# Substitutions in a minibinder against NleG

The target is the non-LEE-encoded effector NleG from Escherichia coli.

Target sequence: MLRNRILSALPGMGGRNSLQEKISECAFTVDIEKLQCPITLEQPEKGIFVKNSDGSDVCTLFDAAAFSRLTGEDLPHPLTREPITSSMIVSQEQCIYDQAKGNFVIK

Starting binder sequence: DEDRRLFRRIYRNLTRLIDELNRGSSSRAARRYSKDFLKNIIEIIATLFGTESEEIRRLRRMLQ

Structure prediction before any mutation:
Amino acid sequence: MLRNRILSALPGMGGRNSLQEKISECAFTVDIEKLQCPITLEQPEKGIFVKNSDGSDVCTLFDAAAFSRLTGEDLPHPLTREPITSSMIVSQEQCIYDQAKGNFVIK
Amino acid sequence: DEDRRLFRRIYRNLTRLIDELNRGSSSRAARRYSKDFLKNIIEIIATLFGTESEEIRRLRRMLQ
């Protein structure tokens, strides 16, 4: 798969621009009640699922705009305080609600 | 402008939640978030929108 620049075309490469592209690709309109973003403390209209850490199957819903700002400041994940990588950003289709855990998980 | 609207929503939500925690409320939100988590969120918000605002100073005082 050939892209504009060799390094920036690879997943997890290109730093901040790669994160912003992934956020744009994976953000979705939230239509499920009672899901709150940990940053805004309210249900987002436009959301994004983010793994709690690079190796975690557990995902947290964030407001896409607030999360975009968080990554723009190079701040860590609010729940785990781990660095945020583009591989932690997942699409809506990759997540399912796990009632036993009370959270979203990777399928 | 979008930044200010987002910040004001967050400020309103944080103020309400911290008030509930300080009163010993058993609301679902108060049970879900610890004081330490909220201190972390306040500092994230301070970085995202500015550390010297009166609103941020107020939020910090509310959690002391």
């Amino acid at each position: 798969m050939l892209r504009n620049r060799i390094l920036s075309a690879l997943p997890g490469m290109g730093g901040r621009n790669s994160l912003q592209e992934k956020i744009s690709e994976c953000a979705f309109t939230v239509d499920i009640e009672k899901l709150q973003c940990p940053i805004t403390l309210e249900q987002p209209e436009k959301g994004i699922f983010v793994k709690n850490s690079d190796g975690s199957d557990v995902c947290t819903l964030f407001d896409a705009a607030a999360f975009s700002r968080l990554t723009g400041e190079d701040l860590p994940h609010p729940l785990t305080r781990e660095p945020i990588t583009s591989s932690m950003i997942v699409s809506q289709e990759q997540c399912i609600y796990d009632q036993a855990k009370g959270n979203f998980v990777i399928k | 402008d979008e930044d200010r609207r987002l910040f004001r929503r967050i400020y309103r939500n944080l103020t309400r939640l911290i008030d509930e925690l300080n009163r010993g409320s058993s609301s679902r939100a108060a049970r879900r978030y610890s004081k330490d988590f909220l201190k972390n969120i306040i500092e994230i918000i301070a970085t995202l929108f500015g550390t010297e605002s009166e609103e941020i100073r107020r939020l910090r005082r509310m959690l002391q």

Every structure and binding effect described here is computed, and none has been measured.

## Round 1: I10L

What happens when I10L swaps isoleucine for its isomer in the binder's first helix?

Prediction: The variant scores far below the starting design, which remains the current lead. Binder I10 rests against target T40, whereas the leucine version cannot be placed reliably on the target. Both side chains are hydrophobic and equal in size, so the position of the branch probably matters.

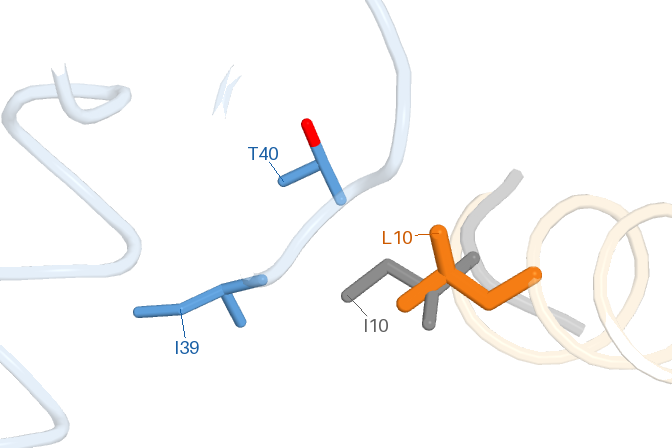
I10L beside target I39 and T40, with the old side chain in gray, the new one in orange and target residues in blue. The close-ups each come from a single predicted structure, whose polar contacts are dashed; some don't hold up in repeat predictions, and the text doesn't count them.

## Round 2: L6N/L48N

How does the binder fare when L6N/L48N turns leucines in helices 1 and 3 into polar amides?

Prediction: The pair is predicted to be strongly deleterious and is dropped. Binder L6 only grazes the target, but L48 nestles against target R69, E73 and L75. The variant has no convincing binding mode. Losing the nonpolar surface of L48 is the likelier cause, though neither substitution is tested alone.

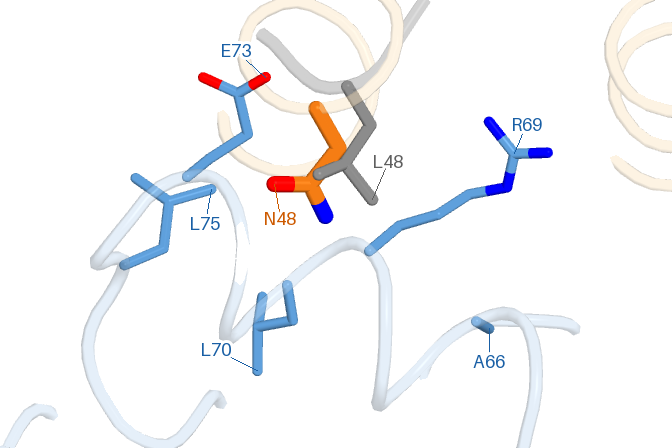
L48N, laid onto the earlier design's pose, near target R69, L70, E73 and L75.

## Round 3: N13M

What does N13M, placing a flexible nonpolar side chain in helix 1, do?

Prediction: It is expected to diminish binding sharply and is not kept. Binder N13 hydrogen-bonds to target E42 and to the backbone of target T40. Methionine cannot donate those bonds, which may be why the variant finds no well-defined position on the target.

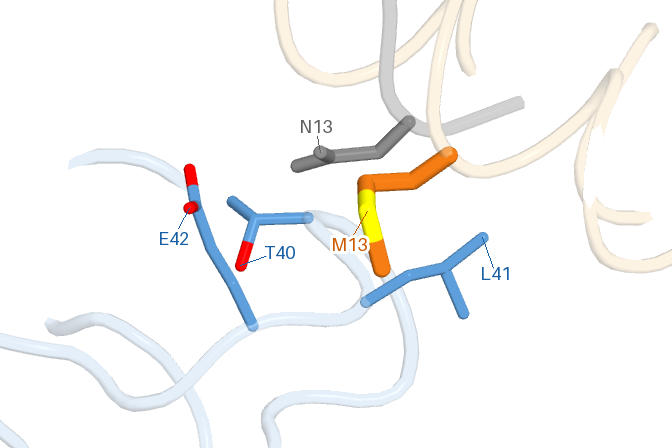
N13M with target T40, L41 and E42.

## Round 4: L17F/T47N

L17F/T47N adds an aromatic ring to helix 1 and an amide to helix 3. How does it compare?

Prediction: It underperforms the current lead by a wide margin in silico. Binder L17 brushes target L41 and binder T47 leans on target L75, but the variant's placement is too uncertain to give contacts. The ring may be too bulky, or asparagine too polar beside a leucine; the pair cannot distinguish these explanations.

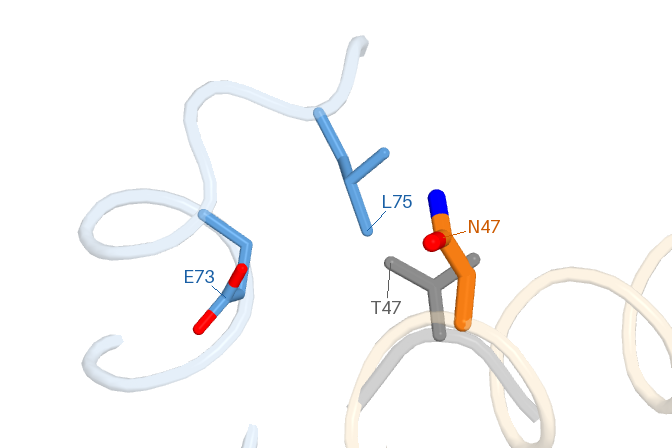
T47N near target E73 and L75.

## Round 5: R9K

What follows from R9K, an exchange of positive side chains in helix 1?

Prediction: The substitution is predicted to be neutral, so R9 stays. Lysine, like arginine, lies against target E42 and forms a salt bridge with it, suggesting that either cation serves. Binder N13 and L17 also settle against target L41, without a net gain.

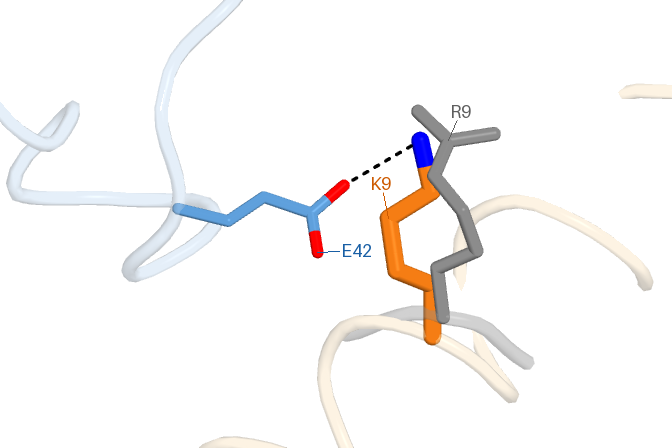
R9K beside target E42.

## Round 6: L17I

What happens when L17I moves a side-chain branch closer to the backbone of helix 1?

Prediction: The variant is predicted to bind more tightly and becomes the current lead. Where binder L17 only skims target L41, I17 packs against it. The gain plausibly comes from a closer fit between hydrophobic side chains, with no added bulk.

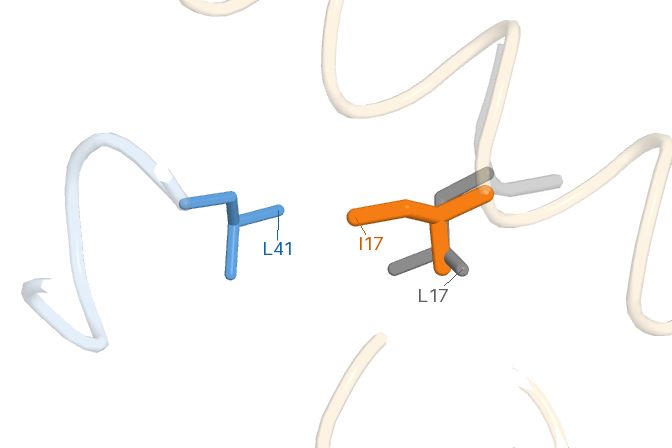
L17I beside target L41.

## Round 7: N40Y/G50R

N40Y/G50R puts tyrosine in helix 3 and arginine in the following loop. What is the effect?

Prediction: The pair scores above the current lead, and both substitutions are carried forward. Binder N40 hydrogen-bonds to the backbone of target P78 and touches target R81; Y40 gives up the bond and lies against both residues. Binder G50 has no stable contact, while R50 forms a salt bridge with target E73.

Elsewhere, binder R9 gains packing against target E42, and binder I41 against target I39. The broad ring, the charge pair or both could supply the benefit.

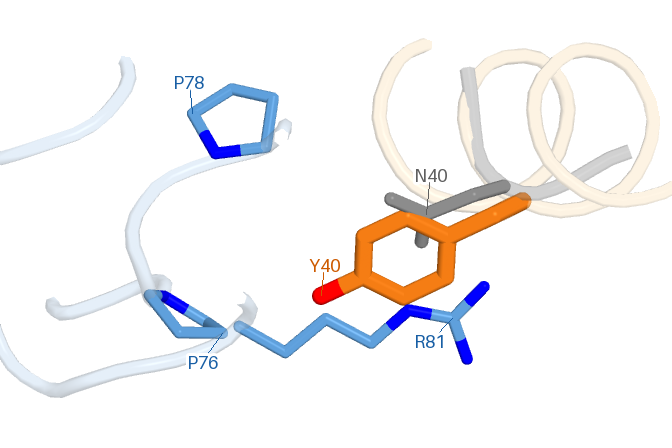
N40Y with target P76, P78 and R81.

## Round 8: S26G

How does S26G, in the loop after helix 1, affect the design?

Prediction: It scores level with the current lead and is not adopted. Neither serine nor glycine holds a contact with the target, so any added flexibility seems to matter little.

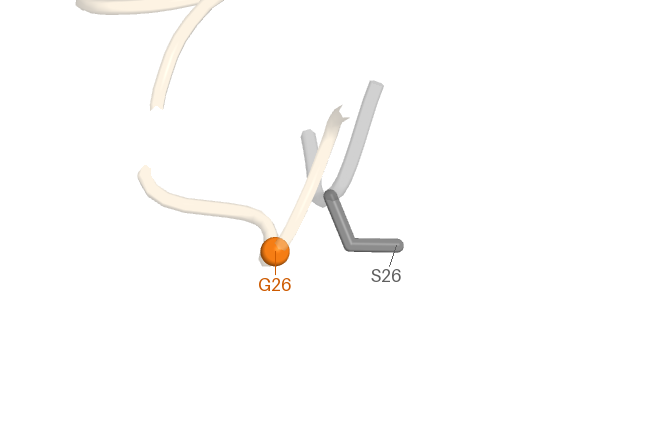
S26G, with no target residue near enough to show.

## Round 9: L6V/F37R

What results when L6V/F37R shortens a side chain in helix 1 and replaces a ring with a charge in helix 3?

Prediction: Computed binding is essentially unchanged, and the current lead stands. Binder V6 loses leucine's faint contact with target T40 and R69. Binder F37 covers target P38, P78 and L79, whereas R37 retains only L79.

Binder I41 leaves target I39, but binder N13 meets target L41, binder Y33 meets target L79, and the backbone of binder D36 hydrogen-bonds to target R81. These gains may offset the losses.

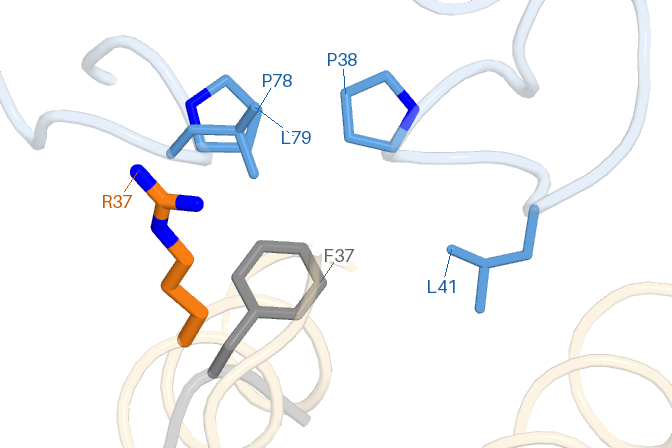
F37R among target P38, L41, P78 and L79.

## Round 10: F37Q

What does F37Q, an uncharged amide at the same helix 3 position, do?

Prediction: It outperforms the current lead in silico and takes its place. Binder Q37 trades the ring's packing for a hydrogen bond to the backbone of target L79. As in round 9, binder N13 and Y33 pick up target L41 and L79 respectively, and binder I41 loses target I39. Since those shifts also accompany a neutral result, the new hydrogen bond is a plausible source of the advantage.

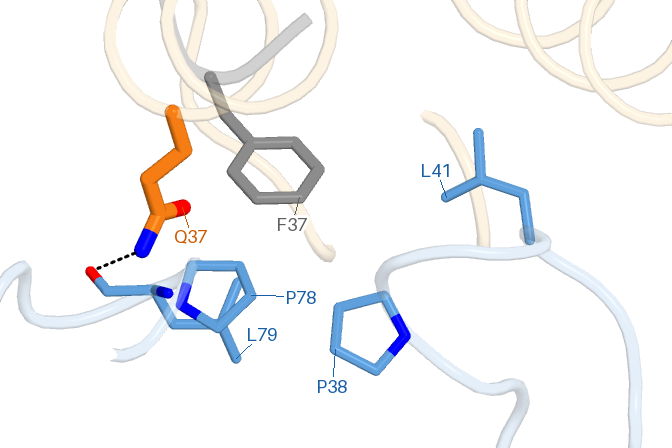
F37Q among target P38, L41, P78 and L79.

## Round 11: D19G

What is the effect of D19G, which removes an acidic side chain from helix 1?

Prediction: The change is predicted to be neutral, and D19 is retained. Neither residue engages the target steadily. Glycine generally destabilizes helices, but no such cost is apparent in this comparison.

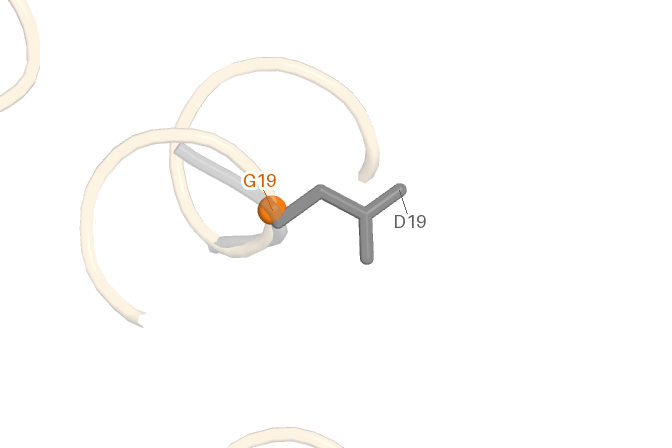
D19G, with no target residue within drawing distance.

## Round 12: N13R/K35R

How does N13R/K35R, placing arginines in helices 1 and 3, compare?

Prediction: It performs about as well as the current lead in silico and is set aside. Binder R13 loses asparagine's hydrogen bonds to target T40 and E42, but lies against target L41 and E42 and forms a salt bridge with the latter. That charge pair may compensate, even as binder R9 and F49 lose their packing against target E42 and R69 respectively. Binder position 35 has no lasting contact either way.

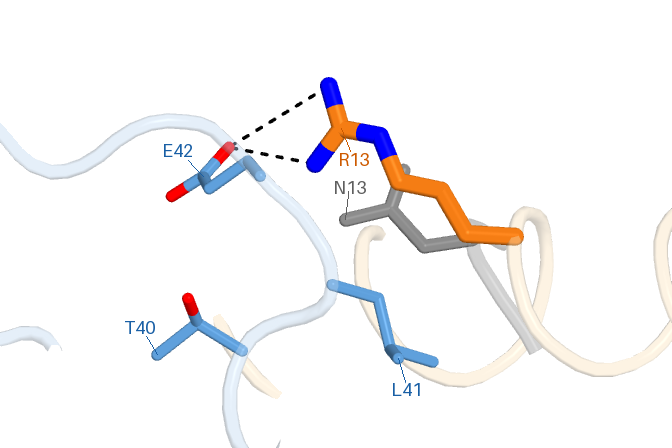
N13R with target T40, L41 and E42.

## Round 13: Q37M/I44F

What happens when Q37M/I44F brings methionine and phenylalanine into helix 3?

Prediction: The variant is predicted to bind far more weakly and is discarded. Binder M37 loses the hydrogen bond to target L79 and finds no steady replacement. Binder I44 touches target L70 and P78, and F44 extends this to I39 and L75. Meanwhile, binder Y33 parts from target L79, and binder L48 from target E73.

The larger ring may displace its neighbors, the missing bond may matter, or both. Broader contact at one position does not guarantee a better interface.

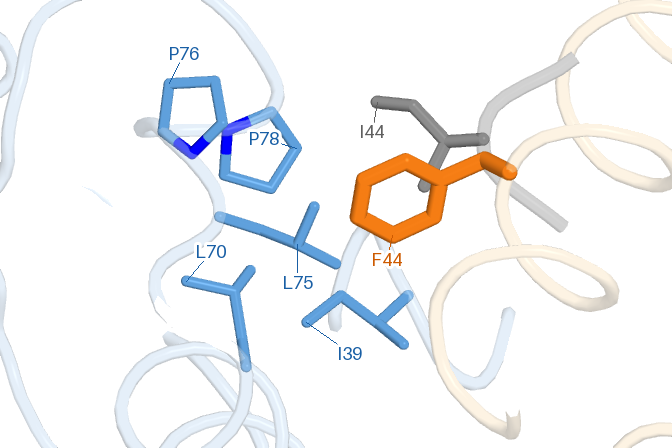
I44F among target I39, L70, L75 and P78.

## Round 14: N13D

N13D turns an amide in helix 1 into a similarly shaped carboxylate. What follows?

Prediction: It scores below the current lead, so N13 stays. Binder D13 still touches target L41, but loses the hydrogen bonds to target T40 and E42 and brings a negative charge close to E42. Packing by binder R9 and F49 is also lost, as in the neutral round 12. Read together, the methionine, arginine and aspartate variants suggest that this position needs a hydrogen-bond donor.

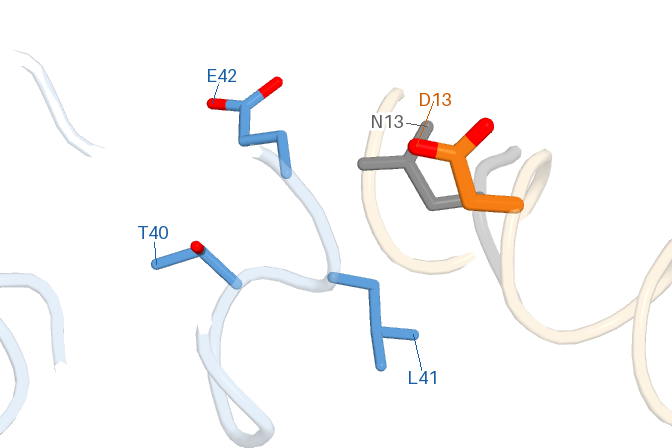
N13D with target T40, L41 and E42.

## Round 15: T47I

How does the design respond when T47I makes a helix 3 side chain more hydrophobic?

Prediction: Modelled binding holds steady, and T47 remains. Both side chains rest on target L75, and a new contact between binder I41 and target P38 brings no evident benefit. Threonine may already offer enough nonpolar surface.

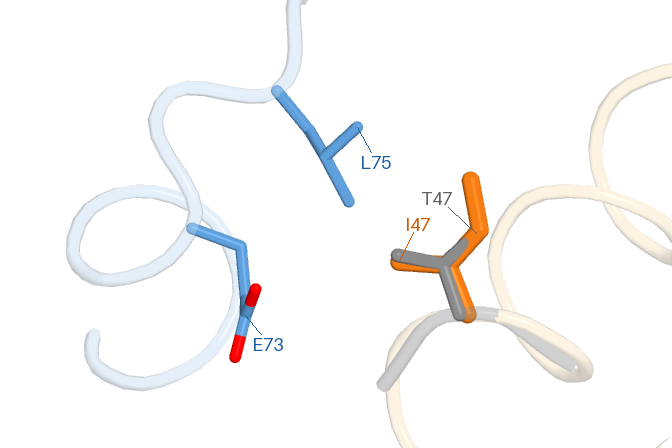
T47I near target E73 and L75.

## Round 16: D3M/L14N

What results when D3M/L14N makes one helix 1 position nonpolar and another polar?

Prediction: The pair is predicted to diminish binding greatly and is not carried forward. Binder M3 touches target R69 but cannot reproduce the salt bridge made by D3. Binder N14 still meets target L41, though an amide is probably a poorer partner for it than leucine. Binder F49 loses target R69, while binder I41 gains target P38. Either substitution could account for the decline.

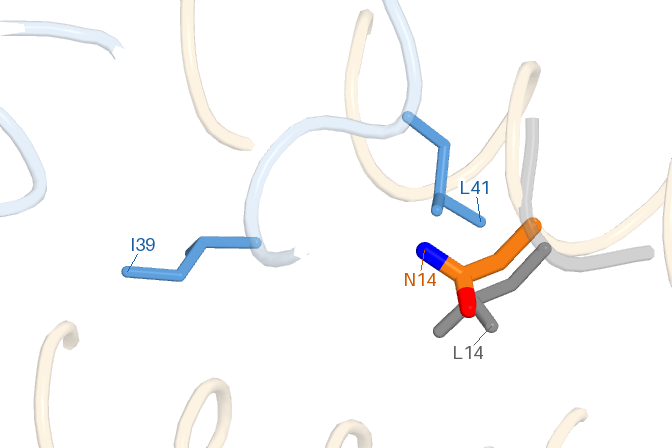
L14N near target I39 and L41.

## Round 17: S27T

What does S27T, adding a methyl group in the loop after helix 1, do?

Prediction: It scores on a par with the current lead and is left out. Neither serine nor threonine makes a persistent target contact here.

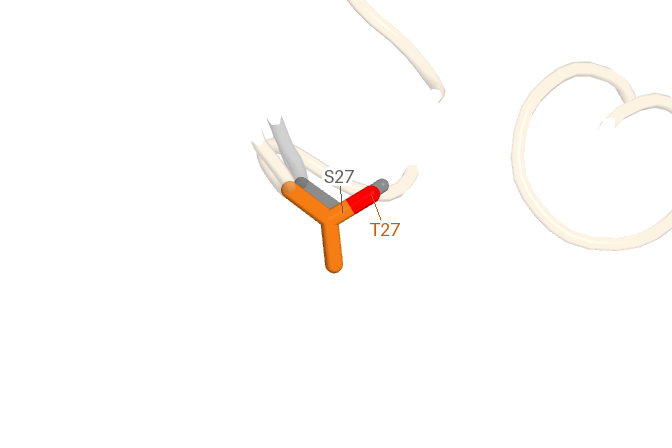
S27T, with no target residue close enough to appear.

## Round 18: S25I

How does S25I, a hydrophobic substitution in the same loop, fare?

Prediction: It is predicted to be neutral, leaving the current lead in place. Position 25 has no stable target contact before or after. Binder R28 comes to rest on target K34 and binder R32 hydrogen-bonds to the backbone of target Q36, but these contacts do not translate into a gain.

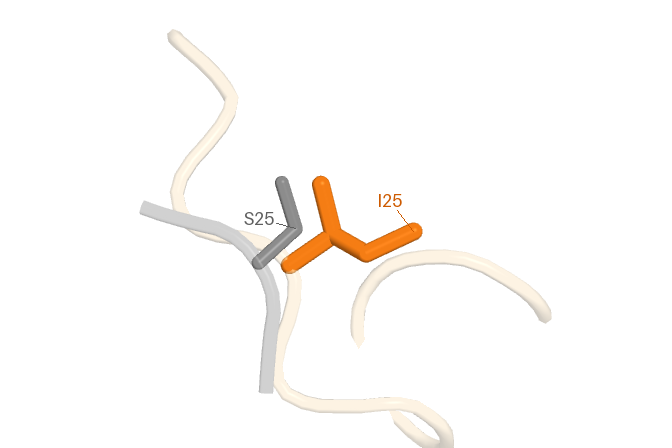
S25I, with no target residue near enough to draw.

## The design carrying L17I/F37Q/N40Y/G50R

The best design overall combines the substitutions from rounds 6, 7 and 10. It scores far above the starting binder, and its interface is predicted with confidence.

Final binder sequence: DEDRRLFRRIYRNLTRIIDELNRGSSSRAARRYSKDQLKYIIEIIATLFRTESEEIRRLRRMLQ

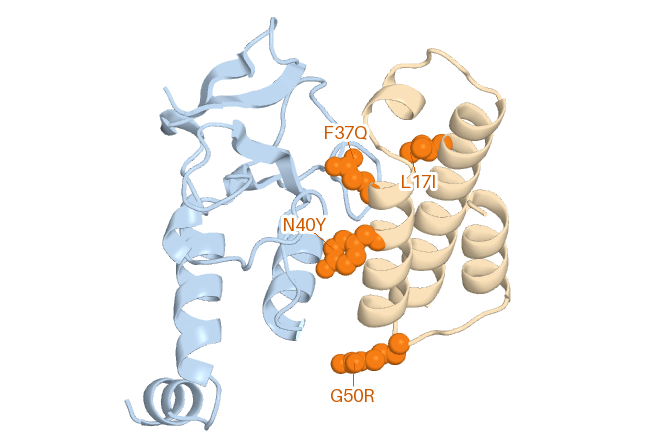
The final complex, with the target in pale blue, the binder in pale orange and the L17I/F37Q/N40Y/G50R side chains as orange spheres.

## What NleG wants from a binder

Along binder helix 1, the predictions favor closely fitted aliphatic side chains: I10 against target T40, and L14 and I17 against target L41. Isoleucine outperforms leucine in silico at both 10 and 17. Target E42 pairs with arginine or lysine at binder position 9 and a hydrogen-bond donor at 13, while target R69 pairs with the acidic binder D3.

Further along, binder Y33 hydrogen-bonds to target Q36 and covers target P38, L41 and L79. The predictions prefer glutamine to phenylalanine at binder position 37, where it reaches the backbone of target L79. Binder I44, T47, L48 and F49 present nonpolar surface to the patch formed by target R69, L70, E73, L75 and P78. Binder Y40, against target P78 and R81, and binder R50, opposite target E73, are favored as a pair.

The predictions argue against leucine at binder position 10 and methionine or aspartate at 13. They also disfavor L6N/L48N, L17F/T47N, Q37M/I44F and D3M/L14N, which suggests caution about putting amides in place of aliphatic packing residues, adding rings at 17 or 44, or removing polar partners. The substitutions tried at binder positions 19, 25, 26 and 27, which lack steady target contacts, offer no predicted gain.